The target is a peptidase A2 domain-containing protein from a Dehalococcoidia bacterium, possibly a single domain of it: MIRGYFLPTNQEAPPPYVIGLIDIPEVGVVGMEVRFLIDTGSDRTLIGDIDSDRMARYYSVNAGNLDEGVPSQGIGGIVSTREAQATLQLEDFSTSLKIDILQPIPGQQPTVPSLLGRDVLSHFALFMEDRTSRVLLLEPAEADNLQVA

The starting design is an 83-residue minibinder: EIYKNDRLILERLKARPNGDPVVRIYTPDGRVVFAWDGEFVAIFDVNVDRKAFFKKLLAYRRGEVSPEEFIEEAIDFFAEQLQ

Computed backbone of the complex, before any changes:
Amino acid sequence: MIRGYFLPTNQEAPPPYVIGLIDIPEVGVVGMEVRFLIDTGSDRTLIGDIDSDRMARYYSVNAGNLDEGVPSQGIGGIVSTREAQATLQLEDFSTSLKIDILQPIPGQQPTVPSLLGRDVLSHFALFMEDRTSRVLLLEPAEADNLQVA
Amino acid sequence: EIYKNDRLILERLKARPNGDPVVRIYTPDGRVVFAWDGEFVAIFDVNVDRKAFFKKLLAYRRGEVSPEEFIEEAIDFFAEQLQ
């Protein structure tokens, strides 16, 4: 079981997220904490420009040396994306994946959070209940043990 | 700045302009093994029990321990793991 939570915001429906540790050996990132917003609409997991900016500050990395990913379209033009082989840990769960990394735009505040996509979410049953503030990623055996009236 | 033992050096800076503390833990030869700025934790390239540390981090993020308790637990963890 992986326990998430709703991000406290001024939004009516706060978004659900989980905390992970990410390794990106190609750029020397080891054990970086990332808050992933759960995004069932994304095929792939993304490091947003908020976290890629922190990554650059703390690891002195140049993600610009990574392979180019799929470009993102934004109001200010095309936003650069890179991809890298990574290992993601969520509590006791670990997986290797190809992750997208959104590069920050120089001179602009980063605004894009990291997203946990279906490449990771497909390993779990997602349980969300706003009334009880519960966000859970359940393994199949745990989901099978849920009681149904 | 506080020394915890002869294997690790803890550097606790005064709060950032926004009030958040900055903590770094490194070996006496200057290798950084842990960084925390109140919003973000990073573990640098060290051979440690990642799952054990992550459980401590999650306890902190869930509010089960205070920021000061988490910092002390992190120092003890890296001291034990790095010899």

At the centre of the site, a binder strand pairs with the target backbone, Val41 with target Glu33 and Ile43 with target Gly31. On one side, binder Phe40 and Phe44 lie against a helical patch of target Arg54, Tyr58 and Tyr59. On the other, the binder's first helix crosses target residues Ile19 to Leu21 and Gln89 to Glu91, with salt bridges around the edge.

All structures and binding changes are computed rather than measured, reflecting how a model judges each interface.

## Variant 1: Glu72→Gln

The takeaway for Glu72→Gln is that predicted binding holds steady. This position in the binder's second helix makes no lasting target contact with either side chain. The substitution is not kept.

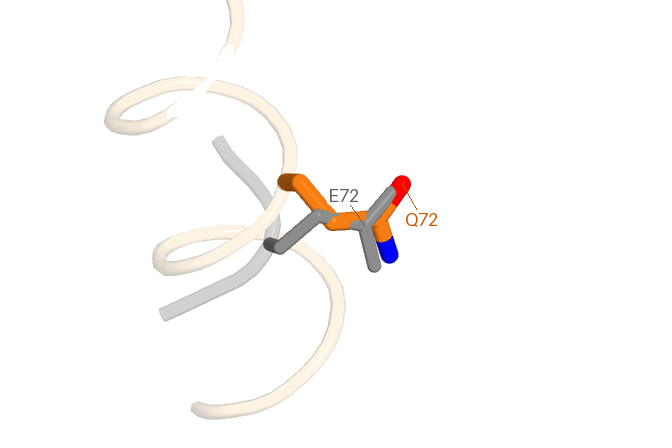
Glu72→Gln, with the old side chain gray and the new one orange; target residues, blue in close-ups, are too distant to appear here. These views use one predicted model apiece and draw its polar contacts as dashes; the description keeps to bonds found in a majority of the models.

## Variant 2: Val41→Ala

With Val41→Ala in place, the binder is predicted to bind about as well as before. Alanine loses the packing against target Glu33 but preserves the backbone hydrogen bonds, suggesting that the main chain does most of the work here. Valine stays.

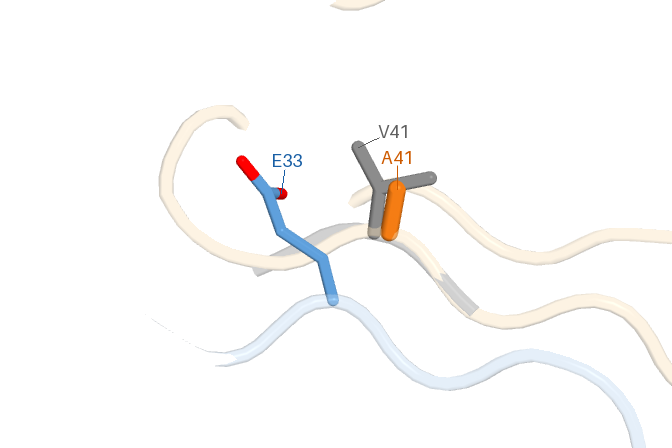
Val41→Ala beside target Glu33.

## Variant 3: Phe44→Tyr and Lys55→Trp

If Phe44→Tyr and Lys55→Trp are made, binding is expected to be poorer. In the binder's loop, Tyr44 still touches target Tyr58 and Tyr59 and adds a hydrogen bond to the Tyr58 backbone. In the first helix, Trp55 newly reaches target Glu91, while nearby Leu58 loses target Ile19. The bulky indole may disturb helix packing, but neither substitution is isolated, and both are dropped.

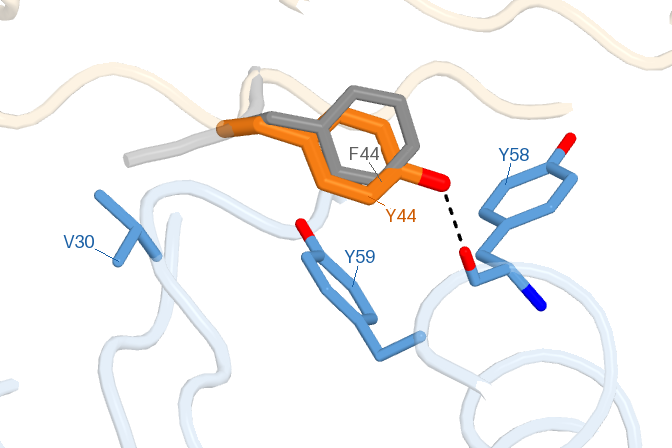
Phe44→Tyr with target Val30, Tyr58 and Tyr59.

## Variant 4: Phe54→Tyr and Leu58→Tyr

In the modelled complex, Phe54→Tyr with Leu58→Tyr reduces affinity. Binder Phe54 nestles among target Ile19, Gly20, Leu21, Gln89, Leu90 and Glu91, whereas tyrosine retains only Leu21. The binder's new Tyr58 keeps leucine's contacts and adds a hydrogen bond to the target Ile19 backbone. The two larger side chains may not fit this largely nonpolar surface together, and neither is kept.

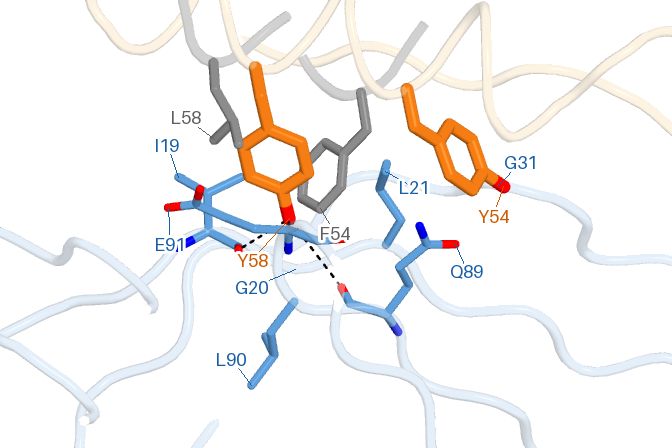
Phe54→Tyr and Leu58→Tyr with target Ile19 to Leu21 and Gln89 to Glu91.

## Variant 5: Ala42→Lys

According to the prediction, Ala42→Lys makes the binder no better or worse at holding the target. From the pairing strand, alanine touches target Tyr59, and lysine also reaches Met32 and Tyr58. Binder Phe44 meanwhile loses target Tyr58, so one contact may simply replace another. Alanine stays.

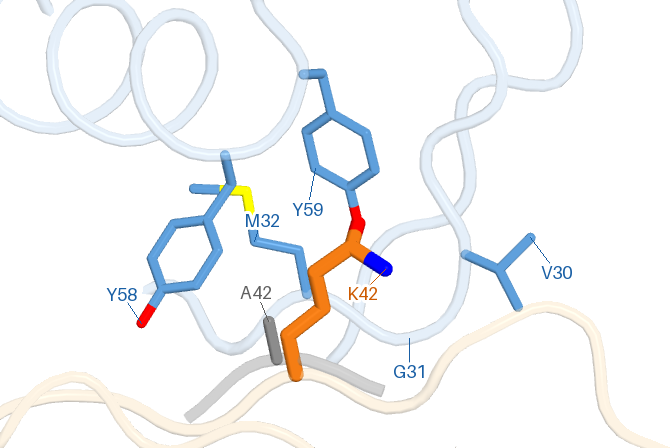
Ala42→Lys with target Met32, Tyr58 and Tyr59.

## Variant 6: Phe44→Arg

The Phe44→Arg change is neutral for predicted binding. Arginine still lies against target Tyr58 and Tyr59 and adds a hydrogen bond to the Tyr58 backbone. Its long chain and flat guanidinium group can apparently stand in for the ring, but it is not adopted.

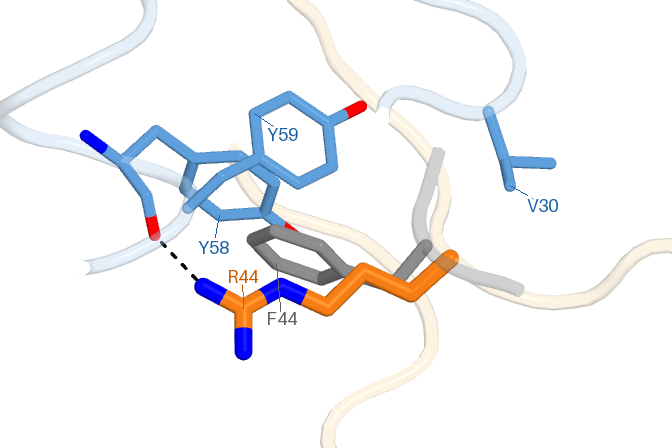
Phe44→Arg with target Val30, Tyr58 and Tyr59.

## Variant 7: Lys51→Leu

For Lys51→Leu, computed binding holds steady. Lysine in the first helix rests against target Asp92, while leucine only grazes Gln89, Glu91 and Asp92. This peripheral contact seems to contribute little, and the starting design remains the best design so far.

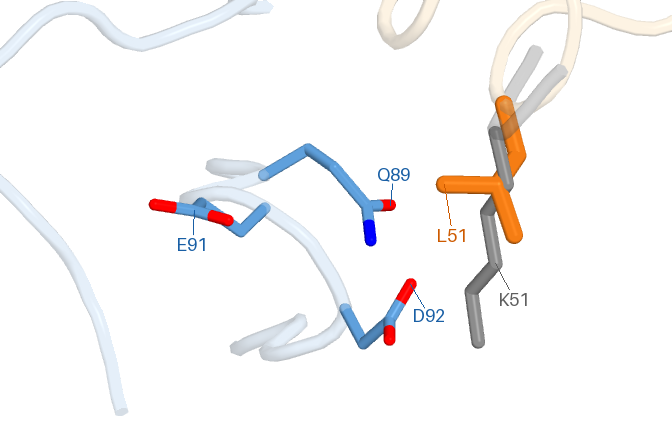
Lys51→Leu near target Gln89, Glu91 and Asp92.

## Variant 8: Arg50→Lys and Lys55→Tyr

With Arg50→Lys and Lys55→Tyr in the first helix, the binder is expected to bind about the same. Lys50 preserves the salt bridge to target Asp23 and adds packing against Asp23, Val30 and Gly31. Tyr55 gains contact with target Glu91 and hydrogen bonds to Asp92, but binder Leu58 loses target Ile19. The added contacts bring no net benefit, and the pair is not adopted.

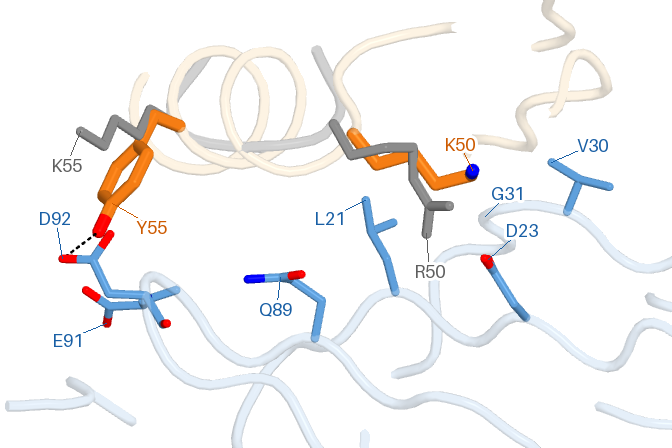
Arg50→Lys and Lys55→Tyr with target Asp23, Val30, Gly31, Glu91 and Asp92.

## Variant 9: Arg50→Lys

If Arg50→Lys is made alone, binding is predicted to be better. Lysine keeps the salt bridge to target Asp23, settles against Leu21 and donates a hydrogen bond to the Val30 backbone. Its compact charged tip may fit this corner better than arginine's, and the comparison suggests that Tyr55 cancels the benefit in variant 8. Arg50→Lys is carried forward in the best design so far.

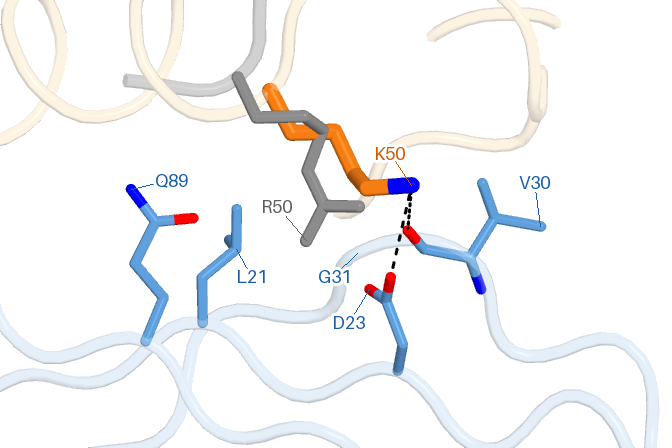
Arg50→Lys with target Leu21, Asp23 and Val30.

## Variant 10: Asp45→Glu and Leu57→Met

In the modelled complex, Asp45→Glu with Leu57→Met lowers affinity. Loop position 45 still only brushes target Val30, and methionine in the first helix meets target Glu33 as leucine does. These local contacts do not explain the decline, although elsewhere binder Glu39 loses its salt bridge to target Arg54, and binder Lys50 loses target Leu21. Both substitutions are dropped.

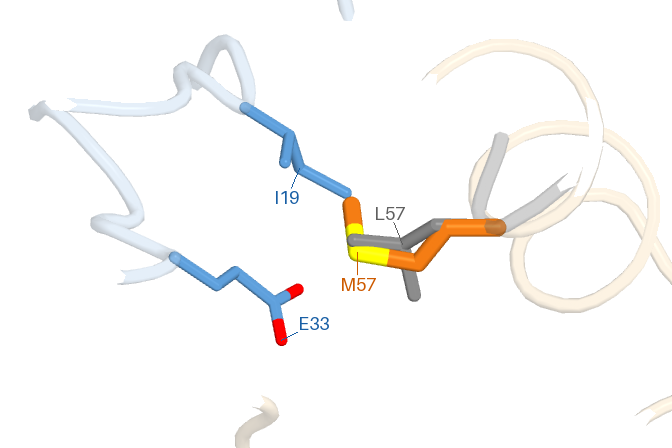
Leu57→Met with target Ile19 and Glu33.

## Variant 11: Arg61→Gln

According to the prediction, Arg61→Gln makes the binder worse at holding the target. Glutamine, late in the first helix, maintains contact with target Ile19 but exchanges the Glu33 salt bridge for hydrogen bonds to Glu33 and Arg35. Neutral hydrogen bonds appear not to make up for the charge pair, so arginine stays.

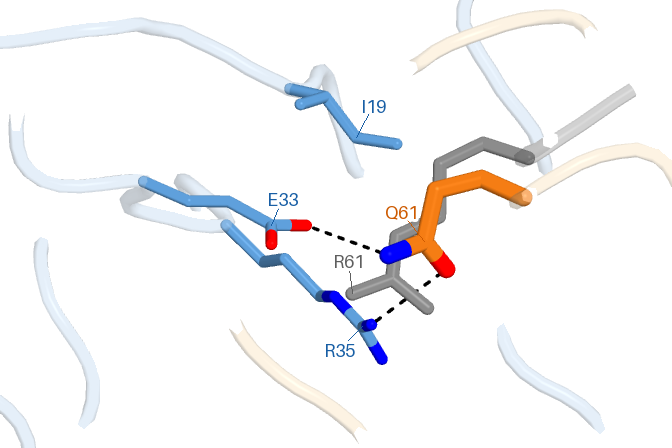
Arg61→Gln with target Ile19, Glu33 and Arg35.

## Variant 12: Phe44→Trp and Phe54→Met

Combining Phe44→Trp and Phe54→Met hurts predicted binding. Both new side chains touch the same target residues as before, though binder Ala35 loses target Tyr58 and binder Lys50 loses target Leu21. Flexible methionine may fill the site less snugly than a ring, or tryptophan may shift its neighbours. The effects cannot be separated, and neither substitution is kept.

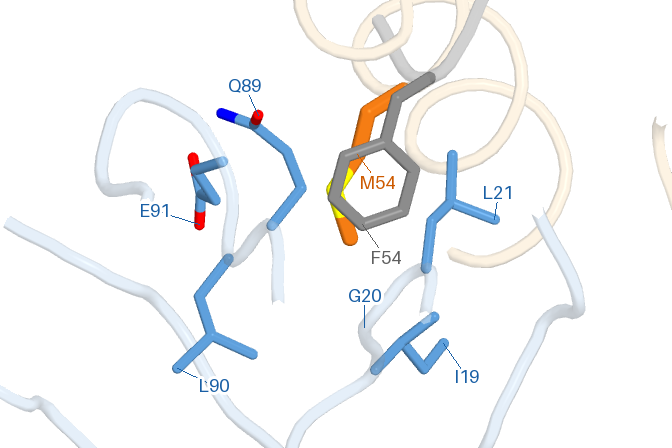
Phe54→Met with target Ile19 to Leu21 and Gln89 to Glu91.

## Variant 13: Ala35→Lys and Lys50→Leu

For Ala35→Lys with Lys50→Leu, computed binding deteriorates sharply. Leu50 touches only target Gly31, giving up the Asp23 salt bridge, the Val30 hydrogen bond and the Leu21 contact. On a binder strand, Lys35 hardly meets target Tyr58, where alanine sits closely, and the salt bridges to target Arg54 disappear. Removing the charge at position 50 is a plausible cause, though Lys35 may share responsibility. Both are discarded.

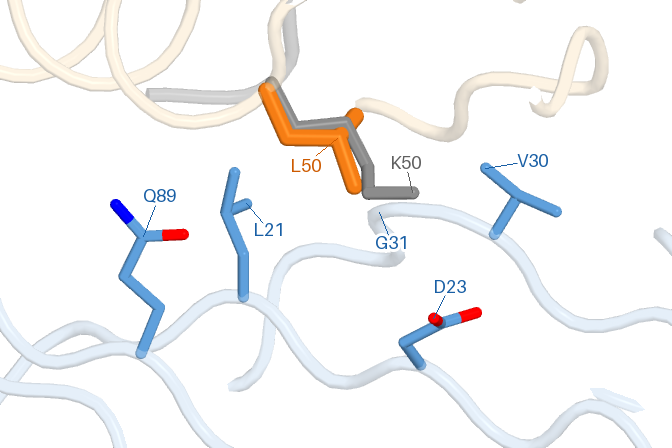
Lys50→Leu with target Leu21, Asp23, Val30 and Gly31.

## Variant 14: Glu39→Val and Ala42→Pro

With Glu39→Val and Ala42→Pro in place, the binder is predicted to bind far worse. Valine in the loop touches target Arg54 but cannot form glutamate's salt bridge. Proline loses alanine's contacts with target Met32, Tyr58 and Tyr59 and merely skims Gly31. Proline also generally suits strands poorly, so either substitution could be costly. Neither is retained.

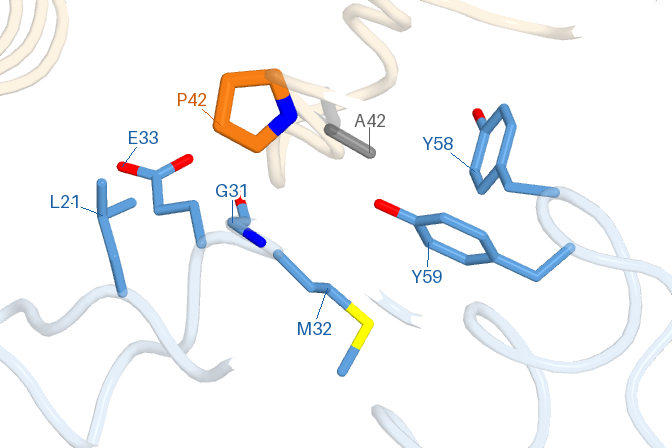
Ala42→Pro with target Gly31, Met32, Tyr58 and Tyr59.

## Variant 15: Leu57→Glu

If Leu57→Glu is made, binding is expected to be far poorer. Binder Leu57 lies against target Glu33, so glutamate would probably bring two negative charges together in a sheltered spot. This is an inference from the earlier structure, because the variant cannot be placed reliably on the target. Leucine stays.

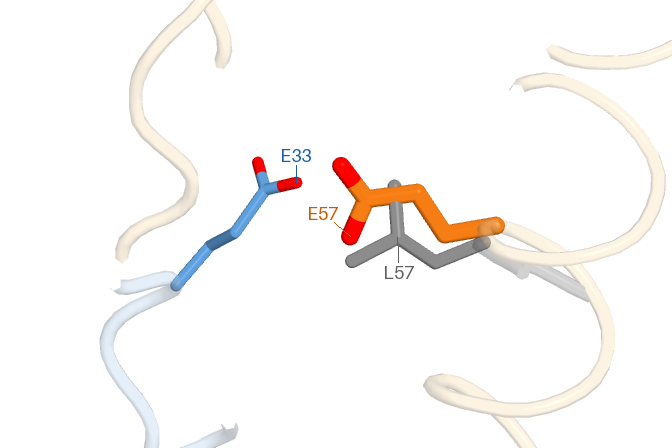
Leu57→Glu beside target Glu33, with the variant overlaid on the earlier design's pose.

## Variant 16: Ile43→Leu and Phe44→Val

In the modelled complex, Ile43→Leu with Phe44→Val reduces affinity. Leu43 preserves the strand's hydrogen bonds to target Gly31 and Tyr59, but Val44 scarcely reaches the two target tyrosines that phenylalanine covers. The contacts point to valine being too short, although it is not tested alone. The pair is dropped.

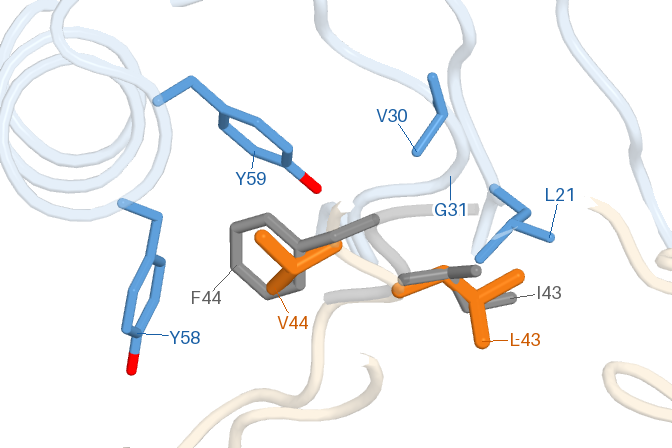
Ile43→Leu and Phe44→Val with target Val30, Gly31, Tyr58 and Tyr59.

## Variant 17: Val41→Ala and Lys55→Tyr

According to the prediction, Val41→Ala with Lys55→Tyr weakens the binder's hold. Ala41 again keeps its backbone bonds to target Glu33 while losing the packing. Tyr55 meets target Glu91 and hydrogen bonds to Asp92, which lysine only grazes. Variants 2, 8 and 9 cast more suspicion on tyrosine, but alanine is untested alone in this background. Neither is kept.

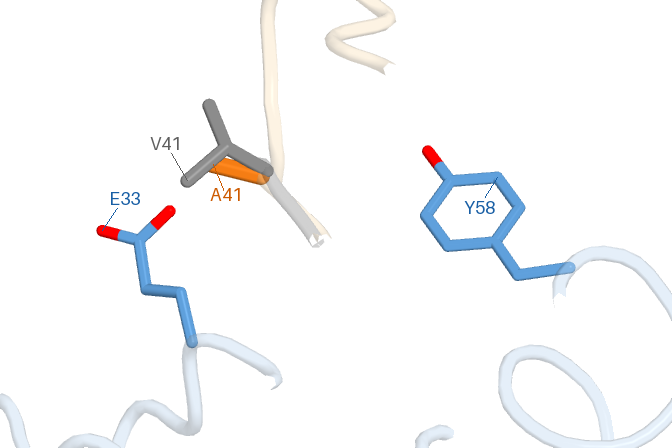
Val41→Ala with target Glu33 and Tyr58.

## Variant 18: Glu39→Asp and Ala74→Leu

Combining Glu39→Asp and Ala74→Leu helps predicted binding. Asp39 keeps the salt bridge to target Arg54 and adds a hydrogen bond from its backbone to target Arg35. Binder Phe40 shifts from target Glu33 to Met32 and Tyr58. Position 74, in the second helix, has no lasting target contact before or after. The shorter acid may seat the loop better, though an indirect effect of Leu74 is possible. Both join the best design so far.

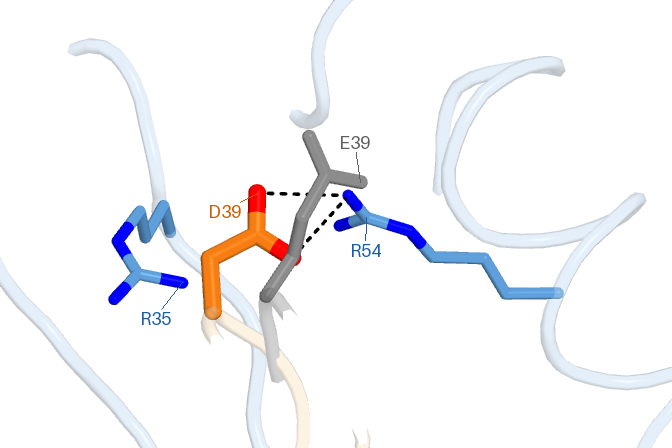
Glu39→Asp with target Arg35 and Arg54.

## Variant 19: Phe44→Lys and Glu73→Ser

For Phe44→Lys with Glu73→Ser, computed binding deteriorates sharply. Lys44 keeps target Tyr59 but loses Tyr58, while position 73 in the second helix stays out of steady contact. Lysine lacks the flat face shared by phenylalanine and arginine, which may matter, but serine could also destabilize the binder's helix. Both are discarded.

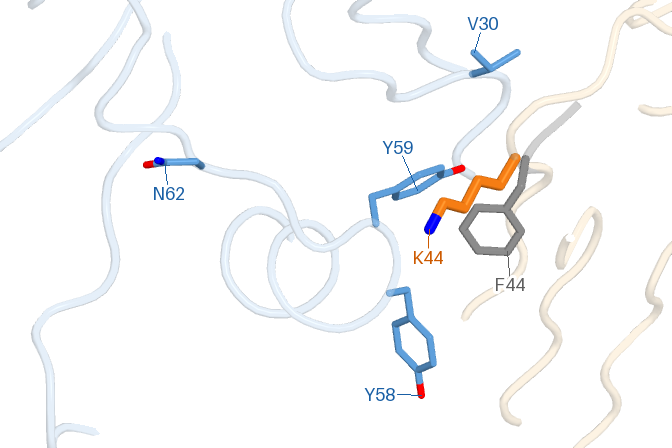
Phe44→Lys with target Val30, Tyr58, Tyr59 and Asn62.

## The final design

The best design overall is variant 18, which carries Glu39→Asp, Arg50→Lys and Ala74→Leu. Its interface is modelled with confidence, and its predicted binding is far better than that of the starting design.

Final sequence: EIYKNDRLILERLKARPNGDPVVRIYTPDGRVVFAWDGDFVAIFDVNVDKKAFFKKLLAYRRGEVSPEEFIEELIDFFAEQLQ

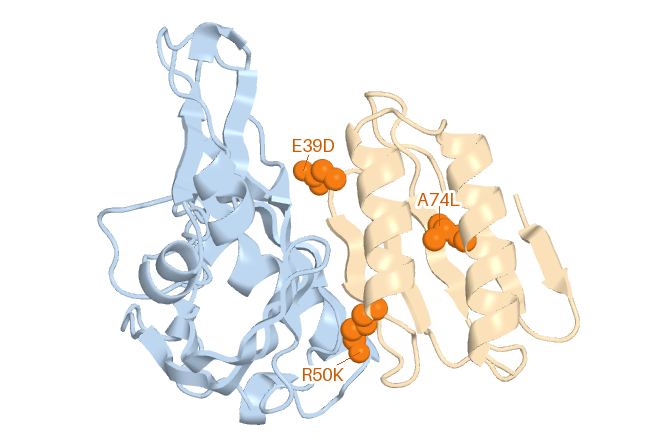
The final complex, with the target pale blue, the binder pale orange and the side chains that differ from the start as orange spheres.

## What this target wants from a binder

The predictions favor a binder strand whose positions 41 and 43 pair with the backbone of target Glu33 and Gly31, with nonpolar packing on both sides. On the binder helix, Phe54, Leu57 and Leu58 remain the preferred residues. Across the strand, Phe40 and a flat side chain at position 44, phenylalanine or arginine, cover the target's tyrosine patch.

Around this core, the predictions favor matched charges: binder lysine over arginine at position 50 for target Asp23, binder Arg61 for target Glu33, and an acid at binder position 39 for target Arg54. Aspartate does best there, though it is tested only alongside Leu74.

They most directly disfavor an acid at binder position 57 and a neutral glutamine at 61. Paired substitutions also argue against proline at 42, valine or lysine at 44, uncharged residues at 39 and 50, replacing Phe54, and aromatic residues at 55, which add contacts without improving predicted binding.